# A nanobody against a Planctomycetota GAF domain-containing protein

The target is a GAF domain-containing protein from a Planctomycetota bacterium, and the sequence used here may be just one domain of it. The site of interest comprises a strand near the amino terminus, one face of a nearby helix, and the loop that follows the helix.

Target sequence: MILQANLPTYHAVEQFVLSTLCEAERLDTGSTPMFAMPLTRSGQVCGLLFEIQGPRRLRKQAVWTPEENRILFYDASGRRYLEARLSQGPGVSELRQRLGASTNAA

Starting nanobody, 115 residues: QVQLQESGGGLVQAGGSLRLSCAVSGIAISTADMYWYRQAPGKQRELVAIILKSGIIVYADSAKGRFTISRDNTKNTVYLQMDNLKPEDTAVYYCNAYKGSDRYWGQGTQVTVSS

In silico complex, binder last:
């Protein structure tokens, strides 16, 4: 399924991802922790991996790639089930500033 | 008790417009994620549009550019403005509220688009 979203700020992206992952599992956004991990390419942050951690070791993920203006959502088996295309979203430089520094994943 | 009441459906010619309303009682819509779904005969229910409690708006690809979701928190009502309607938009349209871990459904309103 493909969605179209206008997410002009990091907080808007975070809220959308949390709401979408929680709704799919019938989890409450107020009580479900979400973890974000930088994705790097050549030592530079290029996106975020979001993960919610639900009951009984349930883990679901979404990948945000600012330069592609999209977010890909994966089910617990790792299959992609949803794509959100952003008509507006924060750029990779805004993401890097928010995270403070590039993360080297090598 | 949470209740959702859709209205504004009907028969319209292709190229026409309709505005659906979803009046909500029992919760404040500002605290819930609000959805429009539709179901055509013999098809699965499909997402049309979302307005999150934060005010973030999301559309299914099939609805973008033609449909507009909005809300009025003082009237506790969500709207779906549907423009440039096509026969393939013929369906029962459902309003849905998601709050906490619970979902609440309306009864639906029929939209019929003639060619």
């Amino acid at each position: 399924m493909i969605l179209q979203a206008n997410l002009p700020t990091y907080h808007a992206v975070e809220q959308f991802v949390l709401s979408t992952l929680c709704e799919a599992e019938r989890l409450d956004t107020g009580s479900t922790p979400m973890f974000a991990m930088p994705l790097t390419r050549s030592g530079q942050v290029c996106g975020l991996l979001f993960e919610i951690q639900g009951p009984r070791r349930l883990r679901k993920q979404a990948v945000w790639t600012p330069e592609e203006n999209r977010i890909l959502f994966y089910d617990a088996s790792g299959r992609r089930y949803l794509e959100a295309r952003l008509s507006q979203g924060p750029g990779v430089s805004e993401l890097r500033q928010r995270l403070g520094a590039s993360t080297n994943a090598a | 008790q949470v209740q959702l009441q859709e209205s504004g459906g009907g028969l319209v010619q292709a190229g026409g417009s309709l505005r659906l309303s979803c009046a909500v009682s029992g919760i404040a819509i500002s605290t819930a994620d609000m959805y429009w779904y539709r179901q055509a005969p013999g098809k699965q229910r499909e997402l049309v549009a979302i307005i999150l409690k934060s005010g973030i708006i999301v559309y299914a690809d099939s609805a973008k550019g033609r449909f507009t979701i909005s809300r009025d928190n003082t009237k506790n009502t969500v709207y779906l403005q549907m423009d440039n309607l096509k026969p393939e938009d013929t369906a029962v349209y459902y309003c849905n509220a998601y709050k906490g871990s619970d979902r609440y459904w309306g009864q639906g309103t029929q939209v019929t688009v003639s060619s």

Residues are numbered sequentially along each chain, without an antibody numbering scheme. Every structure described here, and every gain, loss or tie, is a computational estimate rather than a measurement. Each step makes one or two swaps in the parent sequence, meaning the best binder so far, and is judged against it. The starting nanobody has no reliable modelled position on the target.

Step 1. The variant carrying I56M in CDR2 and G100V in CDR3 is predicted to associate with the target less readily than the parent sequence. Neither design settles into a dependable binding mode, so there are no contacts to explain the decline or assign it to either swap. Both are dropped.

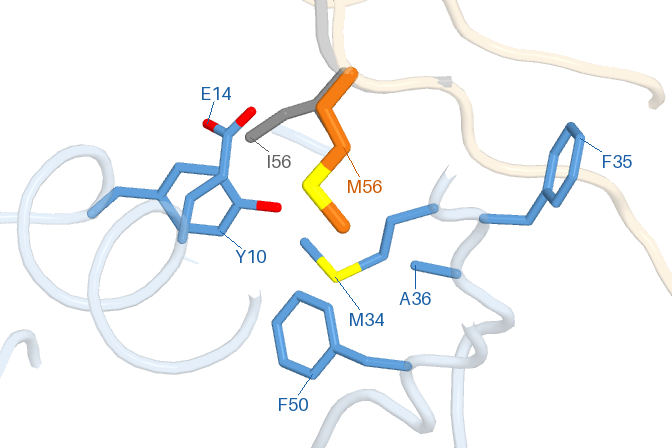
I56M near target Y10, E14 and F35, with the old binder laid onto the new pose; in close-ups the old side chain is gray, the new one orange and the target's residues blue. Each close-up shows one of several predicted models, with close polar atoms joined by dashes; the description keeps to bonds found in a majority of the models.

Step 2. With S101I in CDR3, predicted engagement with the target intensifies. A defined complex now emerges, with the isoleucine resting against R26, L27 and D28 in the target's loop. Unlike the small, polar serine, it offers a branched hydrocarbon surface, which plausibly anchors CDR3 against the leucine and the nonpolar stem of the arginine. S101I enters the parent sequence.

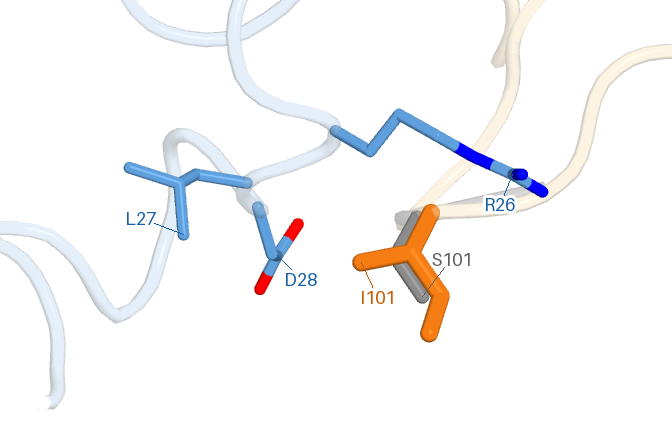
S101I beside target R26, L27 and D28.

Step 3. When Y59Q is included in CDR2, the binder is expected to underperform the parent sequence by a wide margin. Binder Y59 makes a main-chain hydrogen bond with the main chain of Q4 in the target's strand, whereas the variant cannot be placed with confidence. Glutamine has the same backbone groups, so that bond alone does not explain the loss. The tyrosine stays.

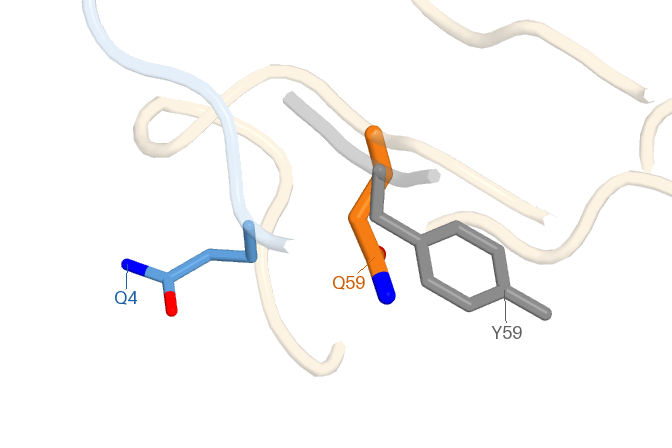
Y59Q with target Q4.

Step 4. With L52F in CDR2, the binder's predicted binding ranks far below that of the parent sequence. The leucine lies against F16 and S19 on the target's helix, and the variant has no settled orientation. Both side chains are hydrophobic, which suggests a problem of shape: a broad, rigid ring may not fit where leucine does. The swap is discarded.

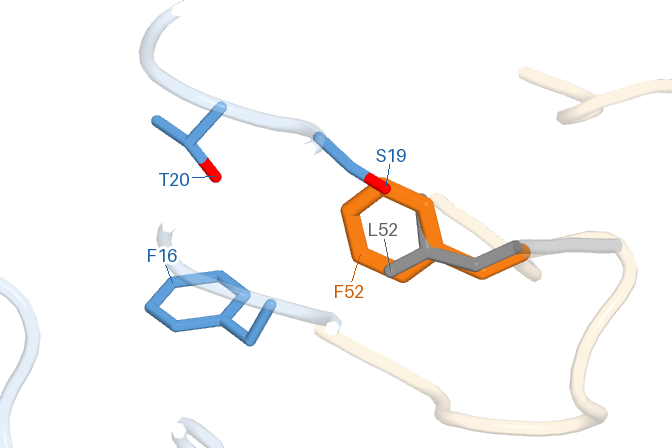
L52F among target F16, S19 and T20.

Step 5. The combined effect of Y98R and G100Y, both in CDR3, on predicted binding is strongly negative. In the parent sequence, Y98 leans on target E23 and R26 and hydrogen-bonds to the backbone of L27, while G100 grazes L27 and D28. The variant loses this defined arrangement. Replacing glycine could crowd or reshape the binder's loop, but the two swaps cannot be separated, and neither is kept.

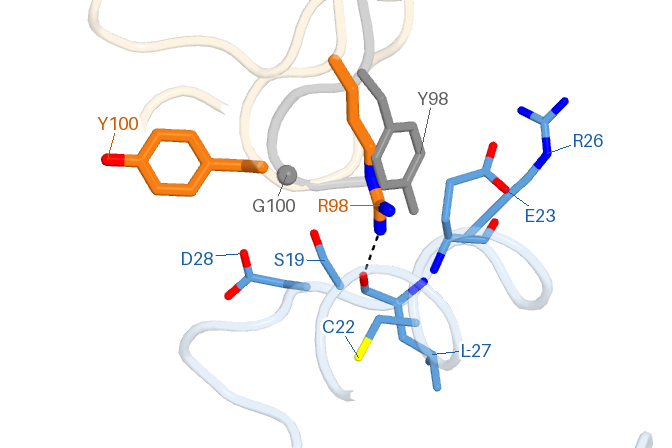
Y98R and G100Y near target E23, R26, L27 and D28.

Step 6. The Y59N variant is predicted to associate less readily than the parent sequence. As with glutamine, the complex becomes uncertain, and the backbone link to target Q4 can no longer be assigned. Two amide side chains have now fallen short of tyrosine, perhaps because its ring helps hold this stretch of the binder in position. Y59 is retained.

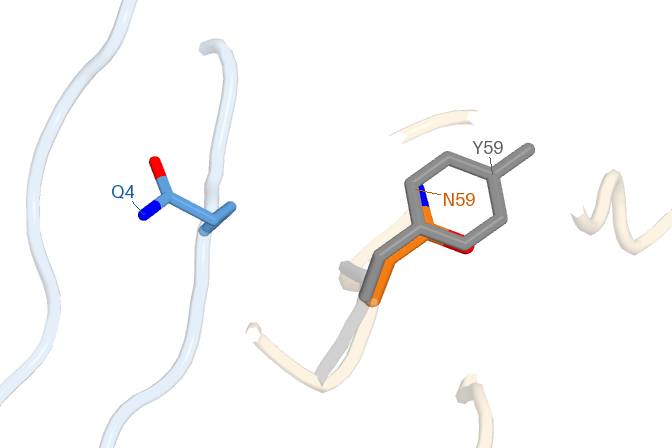
Y59N with target Q4.

Step 7. With V58T in CDR2, modelled engagement fades sharply. The valine nestles among target L3, A5 and F16, a hydrophobic patch where strand meets helix, while the threonine variant finds no reliable placement. Threonine has nearly the same shape but a hydroxyl in place of a methyl group, and burying that polar group here is probably costly. Valine remains.

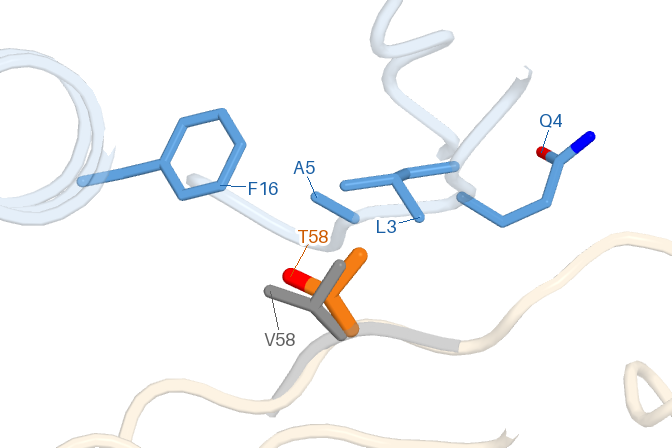
V58T near target L3, Q4, A5 and F16, with the variant laid onto the earlier design's pose.

Step 8. Once Y35R is included in CDR1, the binder is expected to outbind the parent sequence by a large margin. The tyrosine only brushes target E23, whereas the arginine lies firmly against it. A long, positively charged side chain plausibly suits this glutamate, although the modelled contact is packing and not a salt bridge. CDR3 adjusts too: Y98 gains a hydrogen bond to the target backbone at C22, and R103 trades packing on E23 for a bond to its backbone, while nearing the similarly charged target R26. Y35R is carried forward.

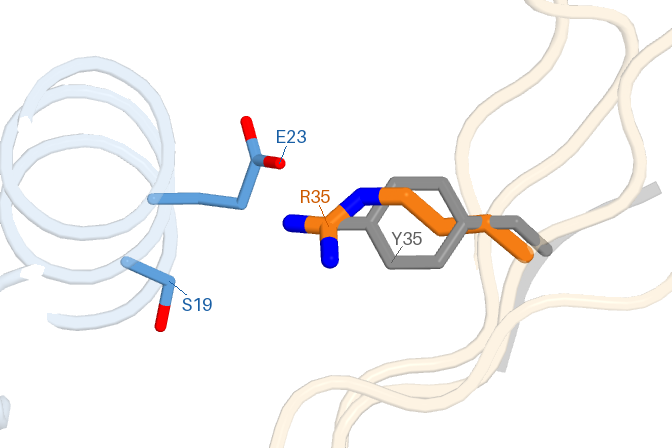
Y35R beside target S19 and E23.

Step 9. With S54L in CDR2, the binder ranks far below the parent sequence in predicted binding. The serine makes only glancing contact with Q15 on the target's helix, yet the leucine variant has no dependable binding mode. So light a contact explains little, though the position may have room only for a small side chain. The swap is rejected.

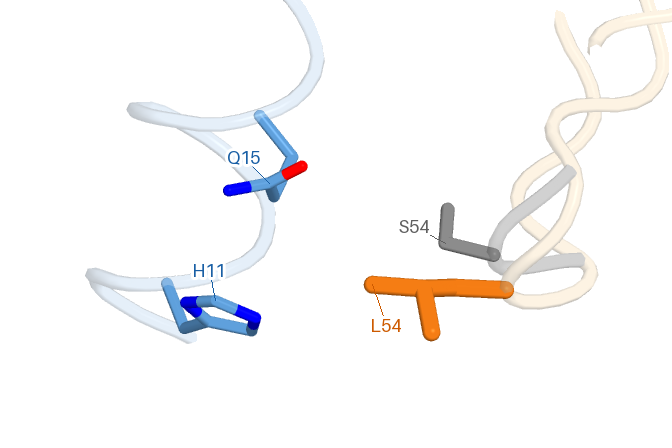
S54L near target H11 and Q15.

Step 10. The computed effect of V58L together with G100M is strongly negative. The fit of V58 against target L3, A5 and F16, and the light touch of G100 on L27 and D28, give way to an uncertain complex. Leucine preserves hydrophobicity but changes size and branching, while methionine adds bulk and restricts the backbone. Either could be responsible, and both are left out.

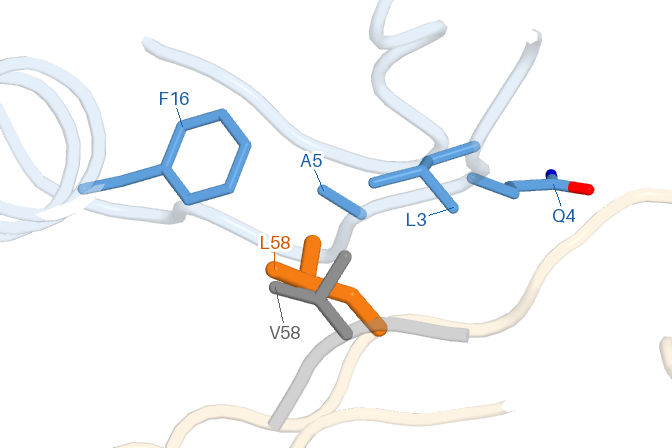
V58L near target L3, Q4, A5 and F16.

Step 11. The R103K variant, altered in CDR3, is predicted to associate about as readily as the parent sequence. Lysine preserves the salt bridge with target E23 and, like arginine, lies against the positively charged R26. It now packs against E23 but gives up the hydrogen bond to that residue's backbone, and binder I101 loses its backbone bond to R26. The shared charge may matter more than these details. With no gain, arginine stays.

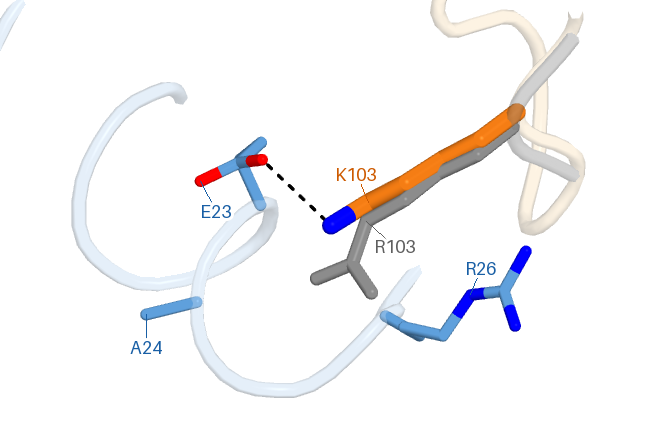
R103K with target E23, A24 and R26.

Step 12. With S54D, predicted engagement fades markedly. The aspartate skims target H11 as well as the Q15 that serine already reaches, and these faint contacts do not account for the drop. Since a hydrophobic and an acidic replacement both fare poorly, the likelier common factor is that each is larger than serine. S54 is kept.

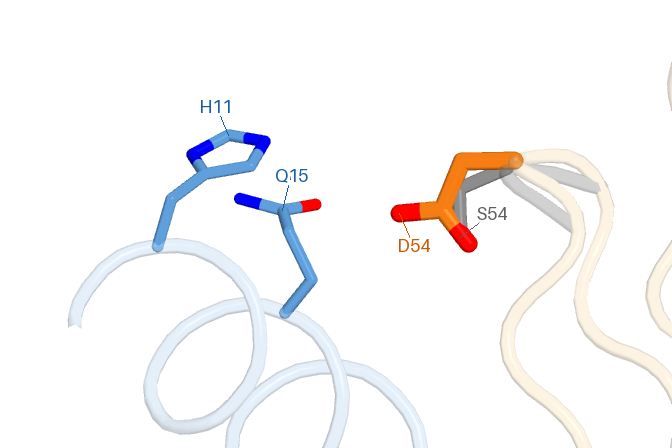
S54D near target H11 and Q15.

Step 13. When S54D and Y98I are included together, the binder is expected to fall far short of the parent sequence. D54 now presses against target Q15. Isoleucine at 98 cannot make the tyrosine's hydrogen bonds to the backbone of C22 and L27, leaves R26 and scarcely reaches E23. Binder I101 also loses its hold on R26, although R35 gains a salt bridge with E23. S54D is already damaging alone, so the share due to Y98I is unknown. Neither is adopted.

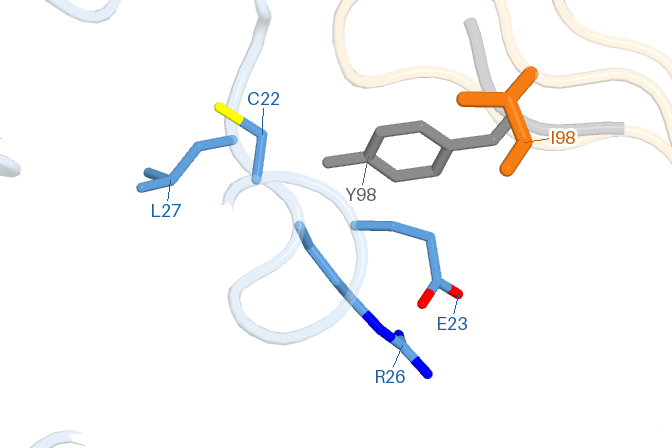
Y98I near target C22, E23, R26 and L27.

Step 14. With Y59P and I101L, the binder ranks far below the parent sequence in predicted binding. It also docks differently. Position 59 leaves target Q4 for M37 and L39, and position 101 leaves R26, L27 and D28 for M1, I2, R80 and L82. Proline lacks a backbone amide hydrogen and could disrupt pairing with the target's strand, but the leucine may contribute as well. Both swaps are set aside.

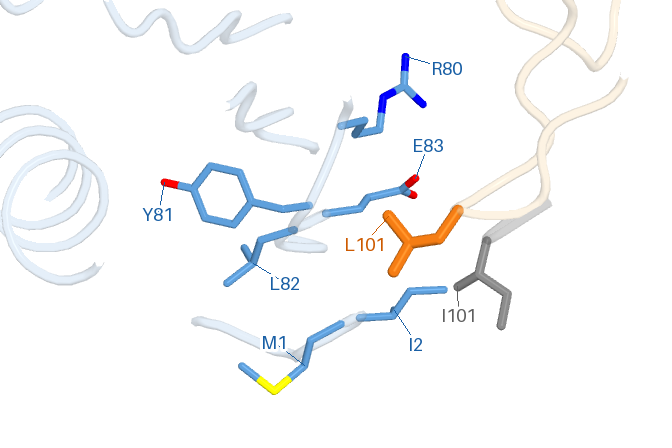
I101L near target M1, I2, R80 and L82, with the old binder laid onto the new pose.

Step 15. The effect of Y59L on modelled binding is strongly negative. The parent's backbone bond to target Q4 again gives way to an ill-defined complex. Hydrophobicity alone does not replace tyrosine, and no substitute tried here is aromatic. A supporting role for the ring fits them all, though the contacts do not demonstrate one. Y59 stays.

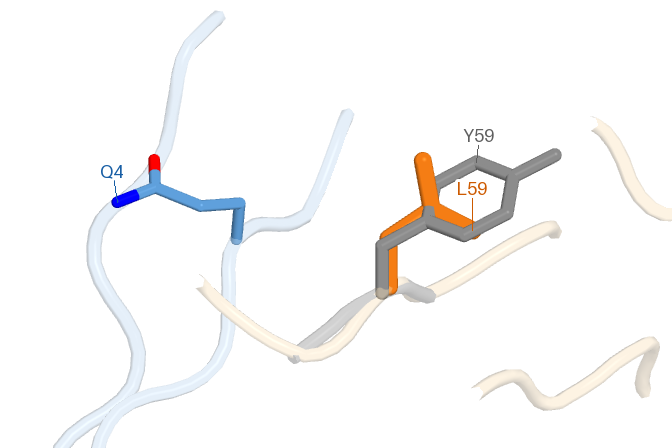
Y59L with target Q4.

Step 16. The variant with T31L in CDR1 and Y98K in CDR3 is predicted to associate more readily than the parent sequence. Position 31 has no persistent target contact before or after. K98 gives up the tyrosine's packing but hydrogen-bonds to the target backbone at E23 and E25 as well as C22 and L27. A lysine ammonium group is well suited to the carbonyl oxygens exposed at the end of a helix. Binder D33 gains a hydrogen bond to S19, D102 forms a salt bridge with R26, and R103 exchanges its bond to the E23 backbone for packing. The L47 contact with M1 and the I101 backbone bond to R26 are lost. Neither swap is tested alone, so the gain belongs to the pair, and both join the parent sequence.

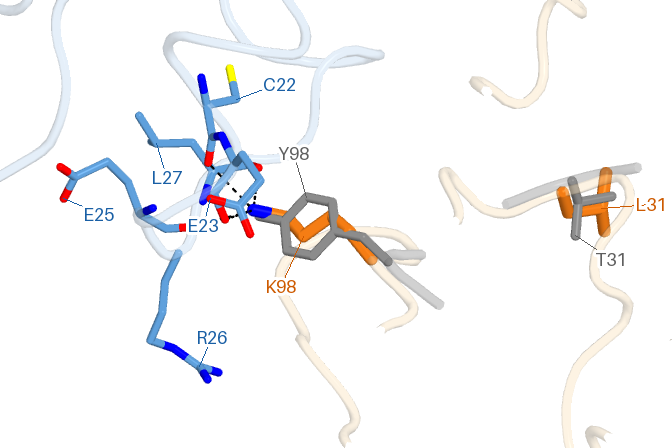
Y98K and T31L, shown with target C22, E23, E25, R26 and L27.

Step 17. With D102Y in CDR3, predicted engagement remains about steady. The aspartate's salt bridge with target R26 is replaced by a passing contact from the tyrosine. The ion pair appears to contribute little overall, perhaps because water competes for both charges. The parent sequence keeps D102.

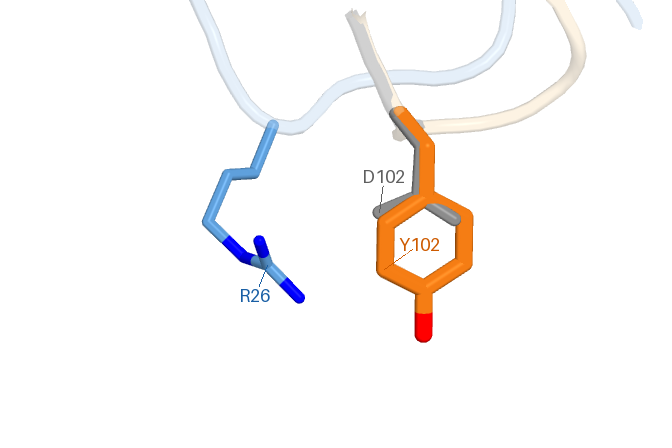
D102Y beside target R26.

Step 18. When N96F is included in CDR3, the binder is expected to underperform the parent sequence badly. The asparagine sits at the fringe of target E23, and the phenylalanine variant cannot be positioned reliably. A bulky nonpolar ring may crowd the binder residues gathered around this glutamate. The swap is not retained.

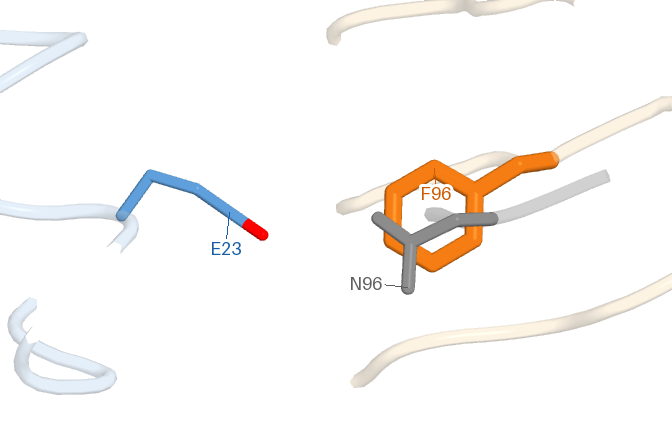
N96F near target E23.

Step 19. With R35H, the binder ranks far below the parent sequence in predicted binding. Histidine still lies against target E23 and even hydrogen-bonds to it, while K98 gains packing on E23 and R103 bonds to its backbone. However, D33 loses its bond to S19, K98 its bond to the C22 backbone, and D61 its packing on Q4. Histidine, like the original tyrosine, is a mostly uncharged ring, so arginine's charge and flexible reach may be what count. R35 stays.

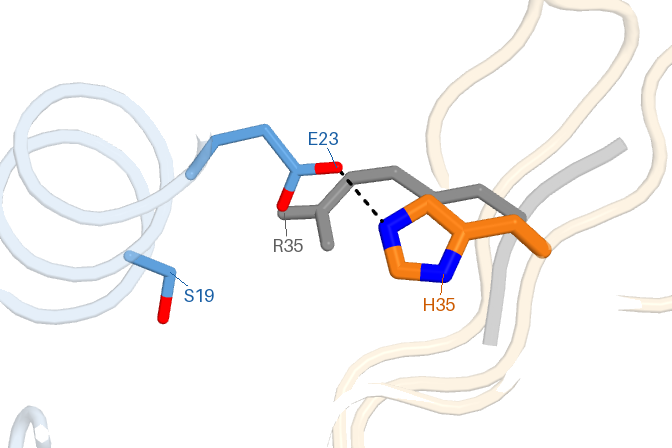
R35H beside target S19 and E23.

The best design overall is the one from step 16, carrying T31L, Y35R, Y98K and S101I. It is predicted to bind far better than the starting nanobody, with a confidently modelled interface.

Final sequence: QVQLQESGGGLVQAGGSLRLSCAVSGIAISLADMRWYRQAPGKQRELVAIILKSGIIVYADSAKGRFTISRDNTKNTVYLQMDNLKPEDTAVYYCNAKKGIDRYWGQGTQVTVSS

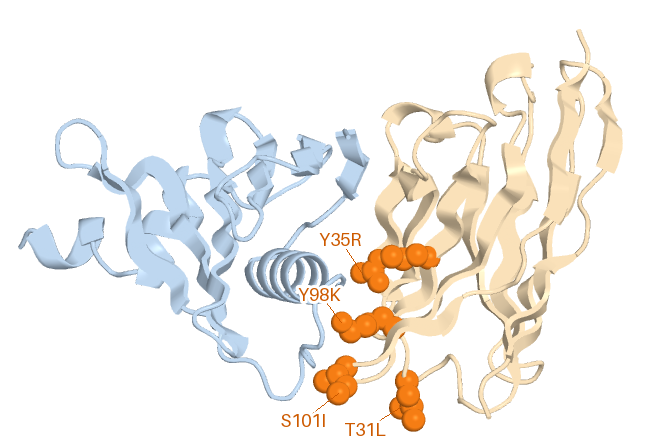
The whole final complex, with the target pale blue, the binder pale orange and the side chains that differ from the start as orange spheres.

Along the target's strand, the predictions favor backbone pairing backed by hydrophobic packing. Binder Y59 and D61 bond to the main chain of Q4 and I2, respectively, L47 rests on L3, and V58 fills the patch formed by L3, A5 and F16. Position 59 does best with tyrosine and position 58 with the compact, nonpolar valine. On the helix, binder I56 covers A12 and Q15, while L52 and D33 meet S19.

Around target E23 and the end of the helix, the predictions favor long, positively charged side chains: arginine at 35, arginine or lysine at 103, and lysine at 98, although that lysine is tested only alongside L31. Framework Y37 adds a hydrogen bond to E23. The target's loop suits a branched hydrophobic residue, isoleucine, at 101, and its T29 hydrogen-bonds with binder K53. The salt bridge from position 102 appears dispensable.

The predictions argue against phenylalanine at 52 or 96, residues larger than serine at 54, a polar group at 58, and tyrosine or histidine at 35. Every variant that replaces Y59 or G100 also fares worse, though the glycine is only ever changed together with another residue.